A surface rich in alanine and glycine gives a binder little to grip, and the charged groups around it need partners if they are to give up water. This is the problem posed by a site on an alkylhydroperoxidase family enzyme with a CxxC motif, from Actinomycetes, approached here with an 87-residue minibinder. All structures and binding effects are computed, not measured.

Target sequence: MRMPPVEPSVLTGEQRQLDEHVRKMMSGLHMPFTSTDENGALIGPFPVMLRFPGLARPLLEWFTSVTSGGVLPARVREVAILTTGSRYGAAYELYSHSRVAAAVGLPSGVIAGLAAGRRPSELTSEEAVAHDVAARLHSGAPLPEALYRAAVDCFGETGTAELVFLIAQYASVAMVLNAYDVPVPADAG

Starting binder: GLNPQEIVREEMTADPEADMYDSLVEAAERLIELGTPESAELRDLARRAREAFADPGAPPTKAVDLLIELRDIARRMREAQLRRAGR

In silico complex, binder last:
């Protein structure tokens, strides 16, 4: 394991503050997945963040901004996130957000299809737009005019910006997860 | 059929918009035919993945977790090939 979890008992002052902040944020969101190991240490992207707080703190603030008080429906957000996780093959992101997606009511066939890189036919119009925006941005080209307008029609200017920054934030986290080969918890499956 | 090196190379060049699940299951079935050390694990994973994707009553996350395992095997296969070639 390239970046093993940091046991709470050895956290320093700044690491402890960051750890406490993450735990409060995660608790407030009622995340339906395992985010600590058997020793109570944070897992996923957080061992890296705890070891490099100066690099991680702006990323955590960005994560907070796209997860609190936004205008996008929860299902739309999870469609974009799973599309992103699939594109990068980020195991922990797919593990955690397949569980969030189930909790917010996406059908199991939709969740599986998105994780597999498919465009499920069961997506609502708004969900399909979110998928298509994420997929196109990950291909590395500008959004086609028609797709940009569809996003604005569905979500308004504020919701479209929220969608774009959400996609970018989760792509950043996916790269961190892949760089450190972050495993999924043993309760996967 | 394709040998393990060709299967790994094919997976590395797969179209990003292609159905990754179908591609991985297809690759797993071809590797099973070659009788590699990974064949029994791949056979079991491919069977369980097909069952999970076909079962509307399966837990919502089961197919995703199996897909993650299939991707990990493809990565291990590629790394083993690189070690044999590069030492």
């Amino acid at each position: 394991m390239r970046m093993p979890p940091v046991e709470p008992s050895v956290l320093t002052g700044e690491q402890r503050q960051l750890d406490e902040h993450v735990r409060k944020m995660m608790s407030g969101l009622h995340m339906p997945f395992t985010s600590t190991d058997e020793n109570g240490a944070l897992i996923g992207p957080f061992p890296v963040m705890l070891r490099f707080p100066g690099l991680a703190r702006p990323l955590l603030e960005w994560f907070t901004s796209v997860t609190s008080g936004g205008v996008l429906p929860a299902r739309v957000r999870e469609v974009a996130i799973l599309t992103t996780g699939s594109r990068y093959g980020a195991a922990y992101e797919l593990y955690s957000h397949s569980r969030v997606a189930a909790a917010v009511g996406l059908p199991s066939g939709v969740i599986a299809g998105l994780a597999a890189g498919r465009r499920p036919s069961e997506l609502t119009s708004e969900e399909a737009v979110a998928h298509d925006v994420a997929a196109r941005l990950h291909s590395g080209a500008p959004l086609p005019e028609a797709l940009y307008r569809a996003a604005v029609d569905c979500f308004g200017e504020t919701g479209t910006a929220e969608l774009v920054f959400l996609i970018a934030q989760y792509a950043s986290v996916a790269m961190v997860l892949n760089a450190y080969d972050v495993p999924v918890p043993a309760d996967a499956g | 059929g394709l040998n393990p090196q060709e299967i790994v190379r094919e997976e590395m060049t797969a179209d990003p918009e292609a159905d990754m699940y179908d591609s991985l299951v297809e690759a797993a079935e071809r590797l099973i035919e070659l009788g590699t050390p990974e064949s029994a694990e791949l056979r079991d994973l491919a069977r369980r993945a097909r069952e999970a994707f076909a079962d509307p009553g399966a837990p919502p996350t089961k197919a995703v977790d199996l897909l993650i395992e299939l991707r990990d095997i493809a990565r291990r296969m590629r790394e083993a090939q690189l070690r044999r070639a590069g030492r």

At the start, binder helix 4 lays V64, L67 and I68 against a largely nonpolar patch, while its D65 and R75 form salt bridges with target R99 and D181. Binder residues 19 to 22, where a loop enters helix 2, meet target A116 and R118. Each trial mutates the incumbent, the best design so far. Residues belong to the binder unless marked as the target's.

## Trial 1: Y21L

Y21, in helix 2, rests against target A116. With leucine there, the design is predicted to bind better and becomes the incumbent. L21 only grazes target A116 and R118, while F53 gains contact with that arginine and D22 loses its salt bridge to it. These contacts do not clearly explain the gain.

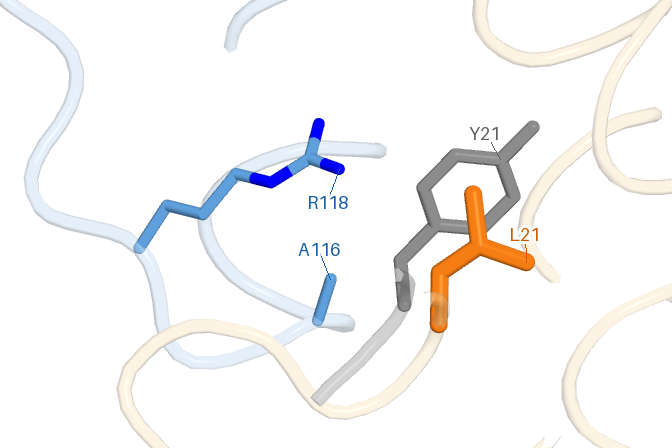
Y21L beside target A116 and R118, with the old side chain gray, the new one orange and target residues blue. The close-ups each come from a single predicted structure, whose polar contacts are dashed; the text follows the consensus of the predictions, so the two can differ.

## Trial 2: G1S

The terminal G1, which has no lasting contact with the target, becomes serine. The mutation is predicted to be tolerated, without gain, and the incumbent stays. Serine finds no partner either.

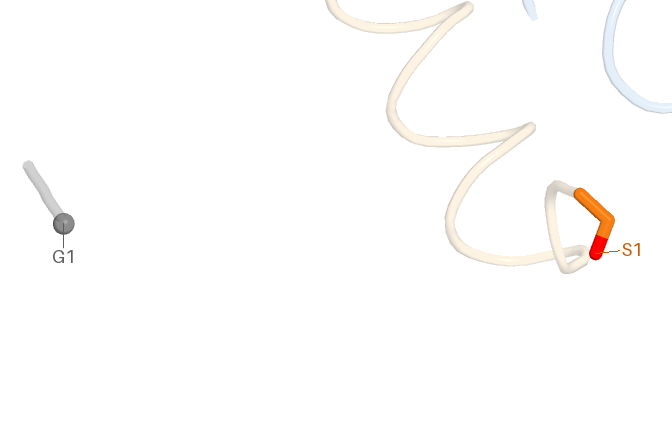
G1S, with the old binder laid onto the new pose and no target residue near enough to draw.

## Trial 3: A18L and V64R

A18 shares a backbone hydrogen bond with target R118, and V64 sits among target L94, S98, I111 and A115. The double mutant comes out far behind in the prediction and cannot be placed reliably on the target. A long, charged arginine in valine's mostly nonpolar seat is the likely cause, though A18L may contribute.

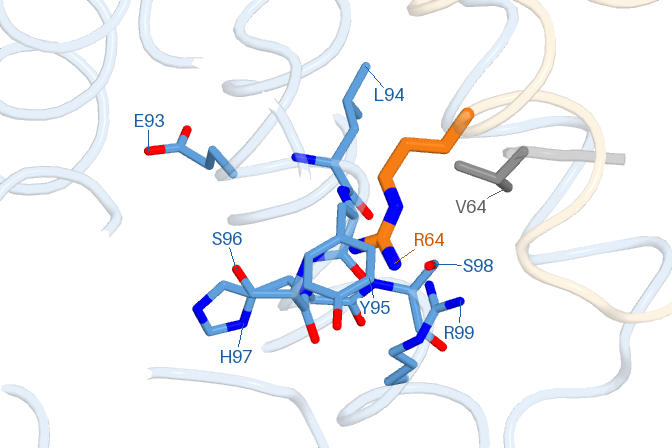
V64R laid onto the earlier pose, near target L94, Y95, S98 and R99.

## Trial 4: D19N and M20E

D19 forms a salt bridge with target R118; M20 touches target S86 and A116, bonding to the latter backbone to backbone. The variant underperforms in silico. N19 now meets target G89 and E20 target G117, while L21 and D22 take over the backbone bond and salt bridge. The rearrangement apparently fails to repay what is lost, including F53's contact with target R118.

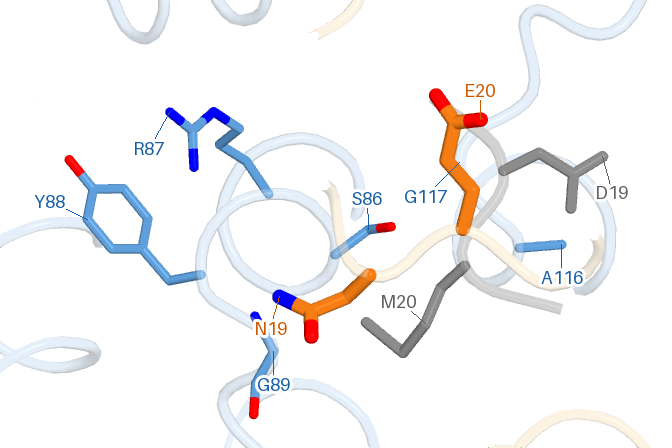
D19N and M20E near target S86, G89, A116 and G117, with the old binder laid onto the new pose.

## Trial 5: D19S and I68V

D19 pairs with target R118, and I68 lies against target A91, L94, Y95 and V184. With both shortened, the design is predicted to bind far better, and both mutations are carried forward.

S19 only brushes target R118, and V68 keeps just target A91 and L94. The binder shifts, however, so that the backbones of M12 and A18 hydrogen-bond to target R118 and T13 meets target G117. This new hold on the arginine may explain the gain, but neither mutation can be credited alone.

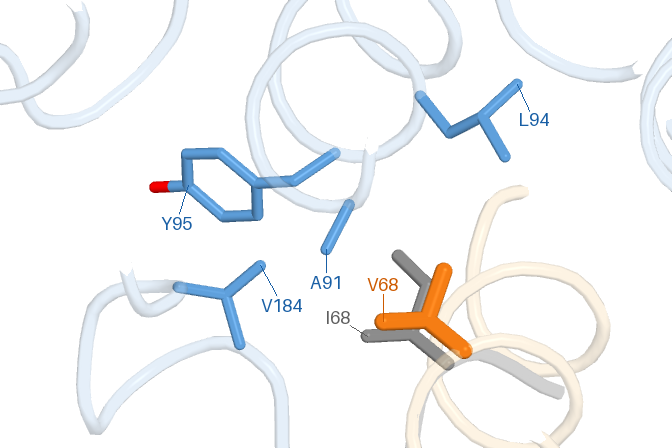
I68V with target A91, L94, Y95 and V184.

## Trial 6: P16A

P16, in the loop after helix 1, makes only glancing contact with target R118. Alanine here is predicted to be severely damaging, and no dependable bound arrangement emerges. Proline restricts backbone rotation, so it may matter by shaping the loop that presents the M12 and A18 backbones to the target.

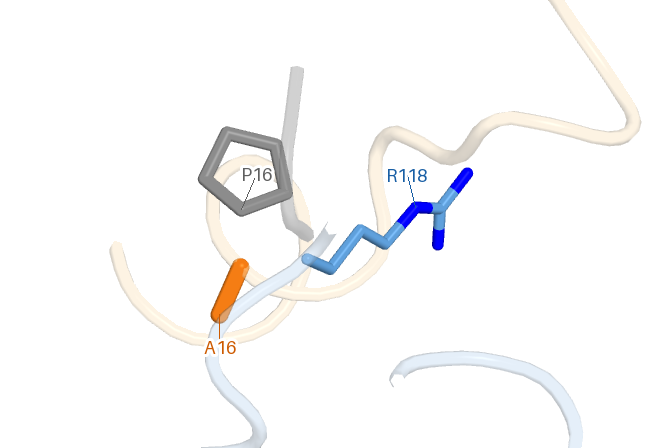
P16A laid onto the earlier pose, beside target R118.

## Trial 7: M20V

M20 now lies against target A112 and A116. The valine variant is far inferior by the score. V20 retains only target A116, the binder moves, and the bonds from M12 and A18 to target R118 disappear. In this sequence background, the shorter side chain seems unable to maintain the pose.

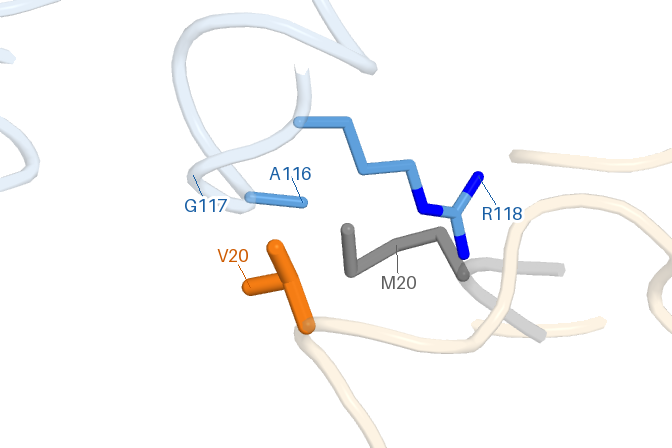
M20V near target A116, G117 and R118, with the old binder laid onto the new pose.

## Trial 8: L24V

L24, in helix 2, has no persistent partner on the target. With valine, the design is predicted to bind far worse. V24 has no partner either, but the pose changes and M12 and A18 release target R118, while M20 and L21 bond to the backbone of target A116. The effect is presumably indirect, through the binder's own packing or valine's lower helix propensity.

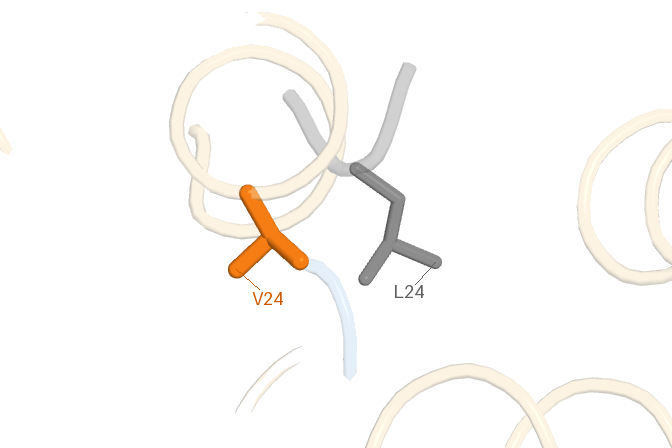
L24V, with the old binder laid onto the new pose and no target residue within drawing range.

## Trial 9: S19D, M20P and V68I

S19 grazes target R118, M20 touches target A112 and A116, and V68 meets target A91 and L94. Together the mutations underperform badly in silico. D19 regains its salt bridge and I68 again reaches target Y95 and V184, while P20 lies along target residues 116 to 118. The shifted binder loses the M12 and A18 bonds to target R118, which may outweigh the recovered contacts.

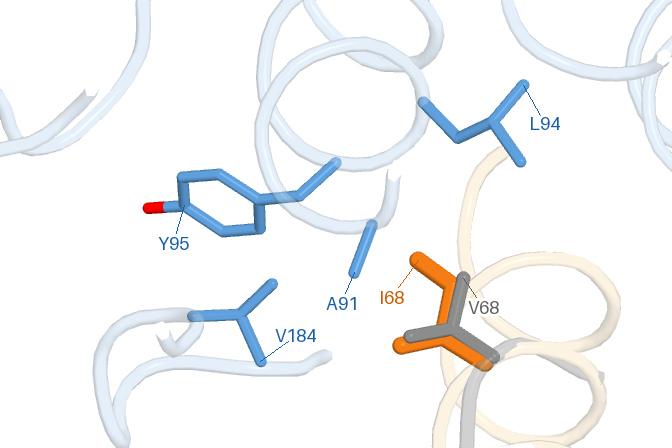
V68I among target A91, L94, Y95 and V184.

## Trial 10: M12E and P16Q

M12 rests on target A116 and bonds through its backbone to target R118, which P16 skims. The variant falls far behind in the prediction, and its placement is uncertain. A charge facing alanine's methyl group and a loop loosened by losing proline are both plausible causes.

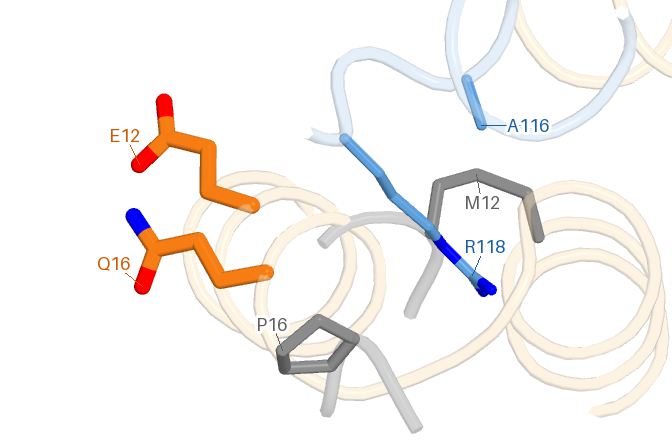
M12E and P16Q laid onto the earlier pose, with target A116 and R118.

## Trial 11: M20P and A54E

M20 covers target A112 and A116, whereas A54, in helix 3, makes no stable contact. The pair is predicted to be highly damaging. P20 sits on target G113 in an altered pose, and M12 no longer bonds to target R118. Proline lacks an amide hydrogen and may disturb the start of helix 2, though its effect is not isolated.

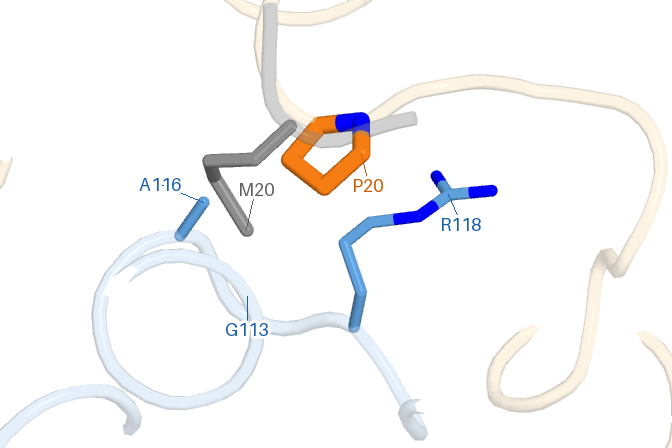
M20P near target G113, A116 and R118, with the old binder laid onto the new pose.

## Trial 12: S23Q, K62S and V64F

S23 hydrogen-bonds to target R118, K62 bonds to the backbone of target G189, and V64 nestles among target L94, S98, I111 and A115. The triple mutant is predicted to bind much worse, with no trustworthy pose. Phenylalanine may be too bulky for valine's seat, which would also fit V64R, but the polar mutations could share the blame.

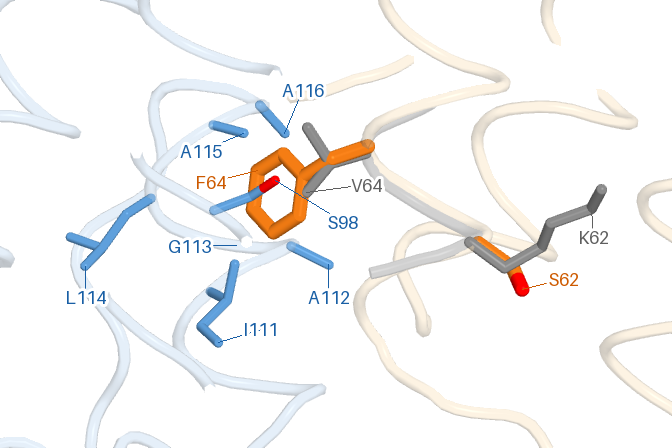
V64F and K62S laid onto the earlier pose, with target S98, I111 and A115.

## Trial 13: Q5E, M20V and V68I

Q5, in helix 1, has no regular target contact; M20 touches target A112 and A116, and V68 target A91 and L94. This combination outperforms the incumbent in silico and replaces it.

I68 extends to target Y95 and V184, V20 keeps both of methionine's partners, and the backbone bonds to target R118 survive. P60 gains target A102, and D65 target G189. Since M20V alone fares so poorly in trial 7, its effect evidently depends on context. Fuller packing at position 68 may steady the pose, although a role for Q5E cannot be excluded.

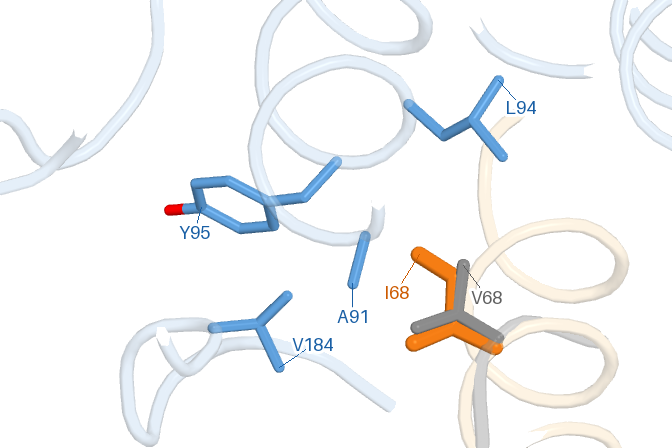
V68I facing target A91, L94, Y95 and V184.

## Trial 14: K62I

K62 touches target G189 and hydrogen-bonds to its backbone. Isoleucine comes out about level in the prediction, so the incumbent keeps lysine. I62 hardly reaches that glycine, suggesting that the bond contributes little.

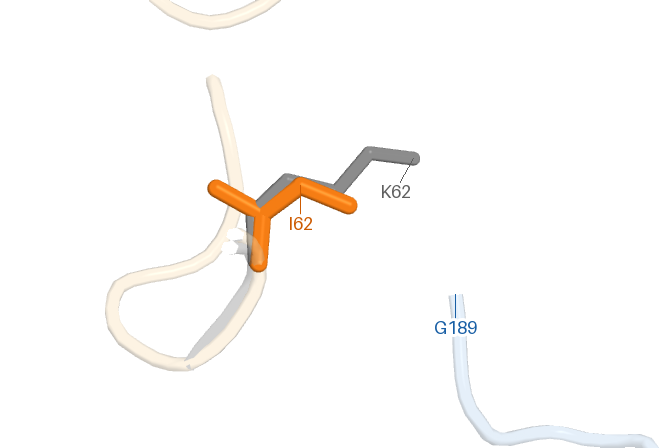
K62I beside target G189.

## Trial 15: D65V, I68R and R75Q

D65 and R75 form salt bridges with target R99 and D181, flanking I68 in its site of target A91, L94, Y95 and V184. The variant is greatly inferior by the score. Both bridges vanish, V65 keeps only target A188, and R68 loses target L94 and Y95. Lost charge pairing and poorer nonpolar packing probably both count.

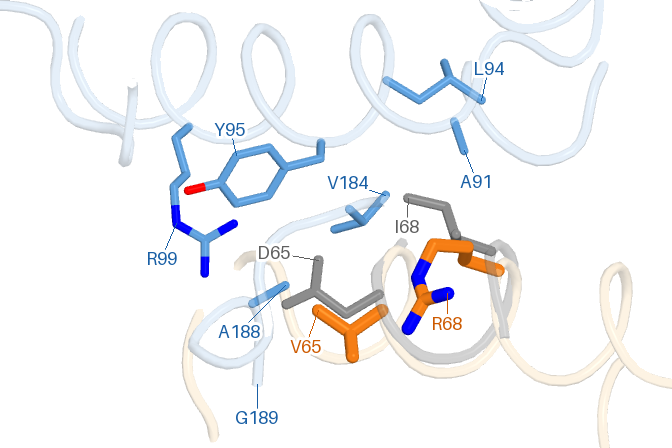
I68R and D65V with target A91, L94, Y95, R99, V184 and A188.

## Trial 16: M12D and P16D

M12 engages target A116 and R118, and P16 lightly touches the latter. With aspartate at both positions, the design is predicted to bind far worse. D12 leaves the target, D16 just reaches target G117, and A18 and S23 lose their bonds to target R118 as the binder shifts. Neither aspartate pairs with the arginine, which suggests that loop geometry matters more here than opposite charge.

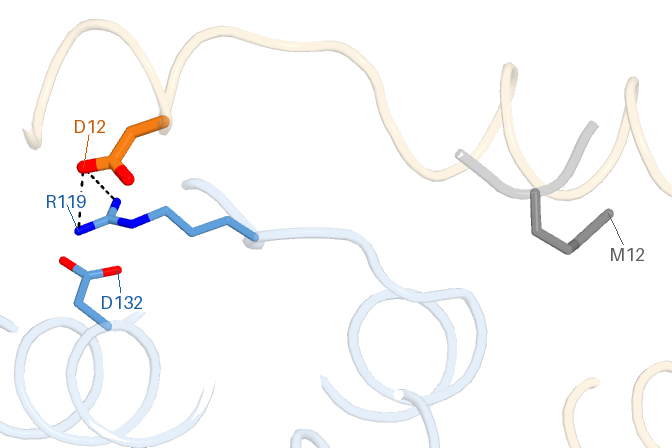
M12D near target R119 and D132, with the old binder laid onto the new pose.

## Trial 17: S23T and I68K

S23 hydrogen-bonds to target R118, and I68 contacts target A91, L94, Y95 and V184. The variant comes out behind in the prediction. T23 preserves the bond, whereas K68, like arginine before it, loses target L94 and Y95. Lysine is thus the likelier cause, its flexible, charged chain being a poor substitute for a branched hydrocarbon.

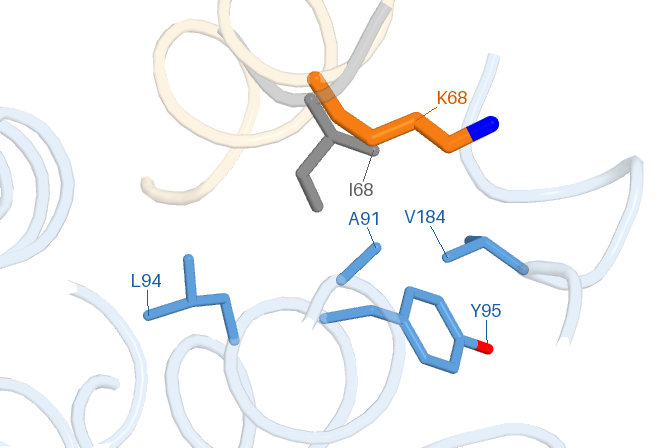
I68K with target A91, L94, Y95 and V184.

## Trial 18: M12Q and T61Y

M12 lies on target A116 and bonds to target R118; T61 rests against target S98 and R99. The pair underperforms in silico. Y61 keeps threonine's partners, but Q12 disengages, A18 releases target R118, and P16 and E17 meet target G109 and S108, respectively. Losing the nonpolar side chain at position 12 is the more plausible cause, though T61Y is not tested alone.

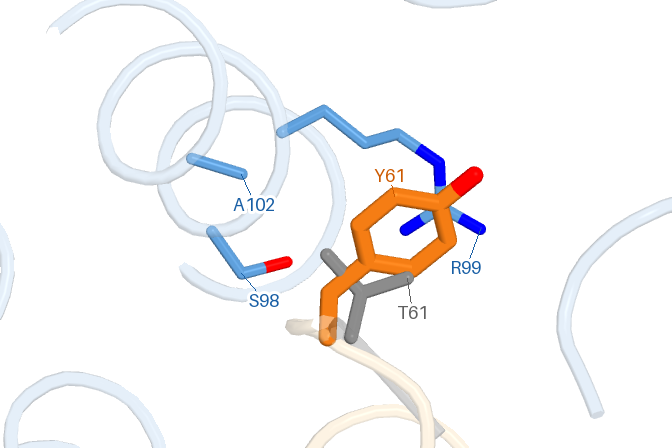
T61Y with target S98, R99 and A102.

## The resulting design

The best design overall is that of trial 13. It differs from the start by Q5E, D19S, M20V and Y21L, with position 68 back at isoleucine. It is predicted to bind far better than the starting binder, and its interface is modelled with confidence.

Final binder: GLNPEEIVREEMTADPEASVLDSLVEAAERLIELGTPESAELRDLARRAREAFADPGAPPTKAVDLLIELRDIARRMREAQLRRAGR

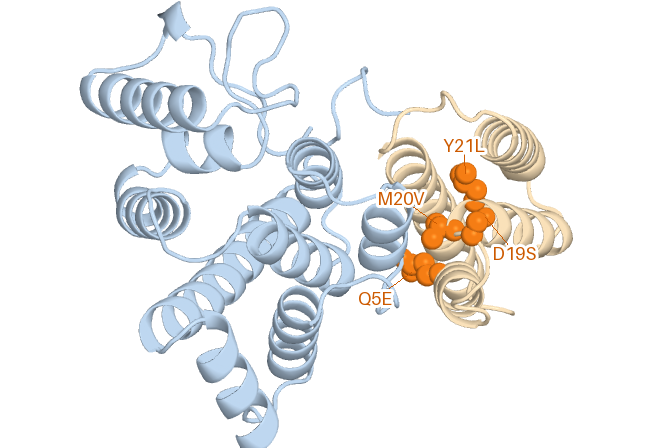
The final complex, with the target pale blue, the binder pale orange and side chains that differ from the start as orange spheres.

## What the target asks of a binder

The predictions favor a helix with compact aliphatic side chains at its center: V64 against target L94, S98, I111 and A115, L67 over target A115 and A116, and isoleucine or valine at 68, with isoleucine also reaching target Y95 and V184. Around this core, an acid at 65 and a base at 75 complement target R99 and D181, R71 bonds to the backbone of target A115, and P60 and T61 extend the packing. Positions 1 and 62 tolerate the substitutions tried.

They also favor holding target R118 with neutral hydrogen bonds, from S23 and the backbones of M12 and A18. That arrangement appears to need proline at 16, leucine at 24 and nonpolar side chains at 12 and 20 against target A116. Whether methionine or valine suits position 20 depends on the rest of the sequence.

The predictions disfavor large residues at 64, positive charge at 68, polar residues at 12, and proline or glutamate at 20, although each of these lessons comes from combined mutations. Single mutations give the firmer warning: P16 and L24 make little or no contact with the target, yet even a modest change to either is predicted to be very damaging.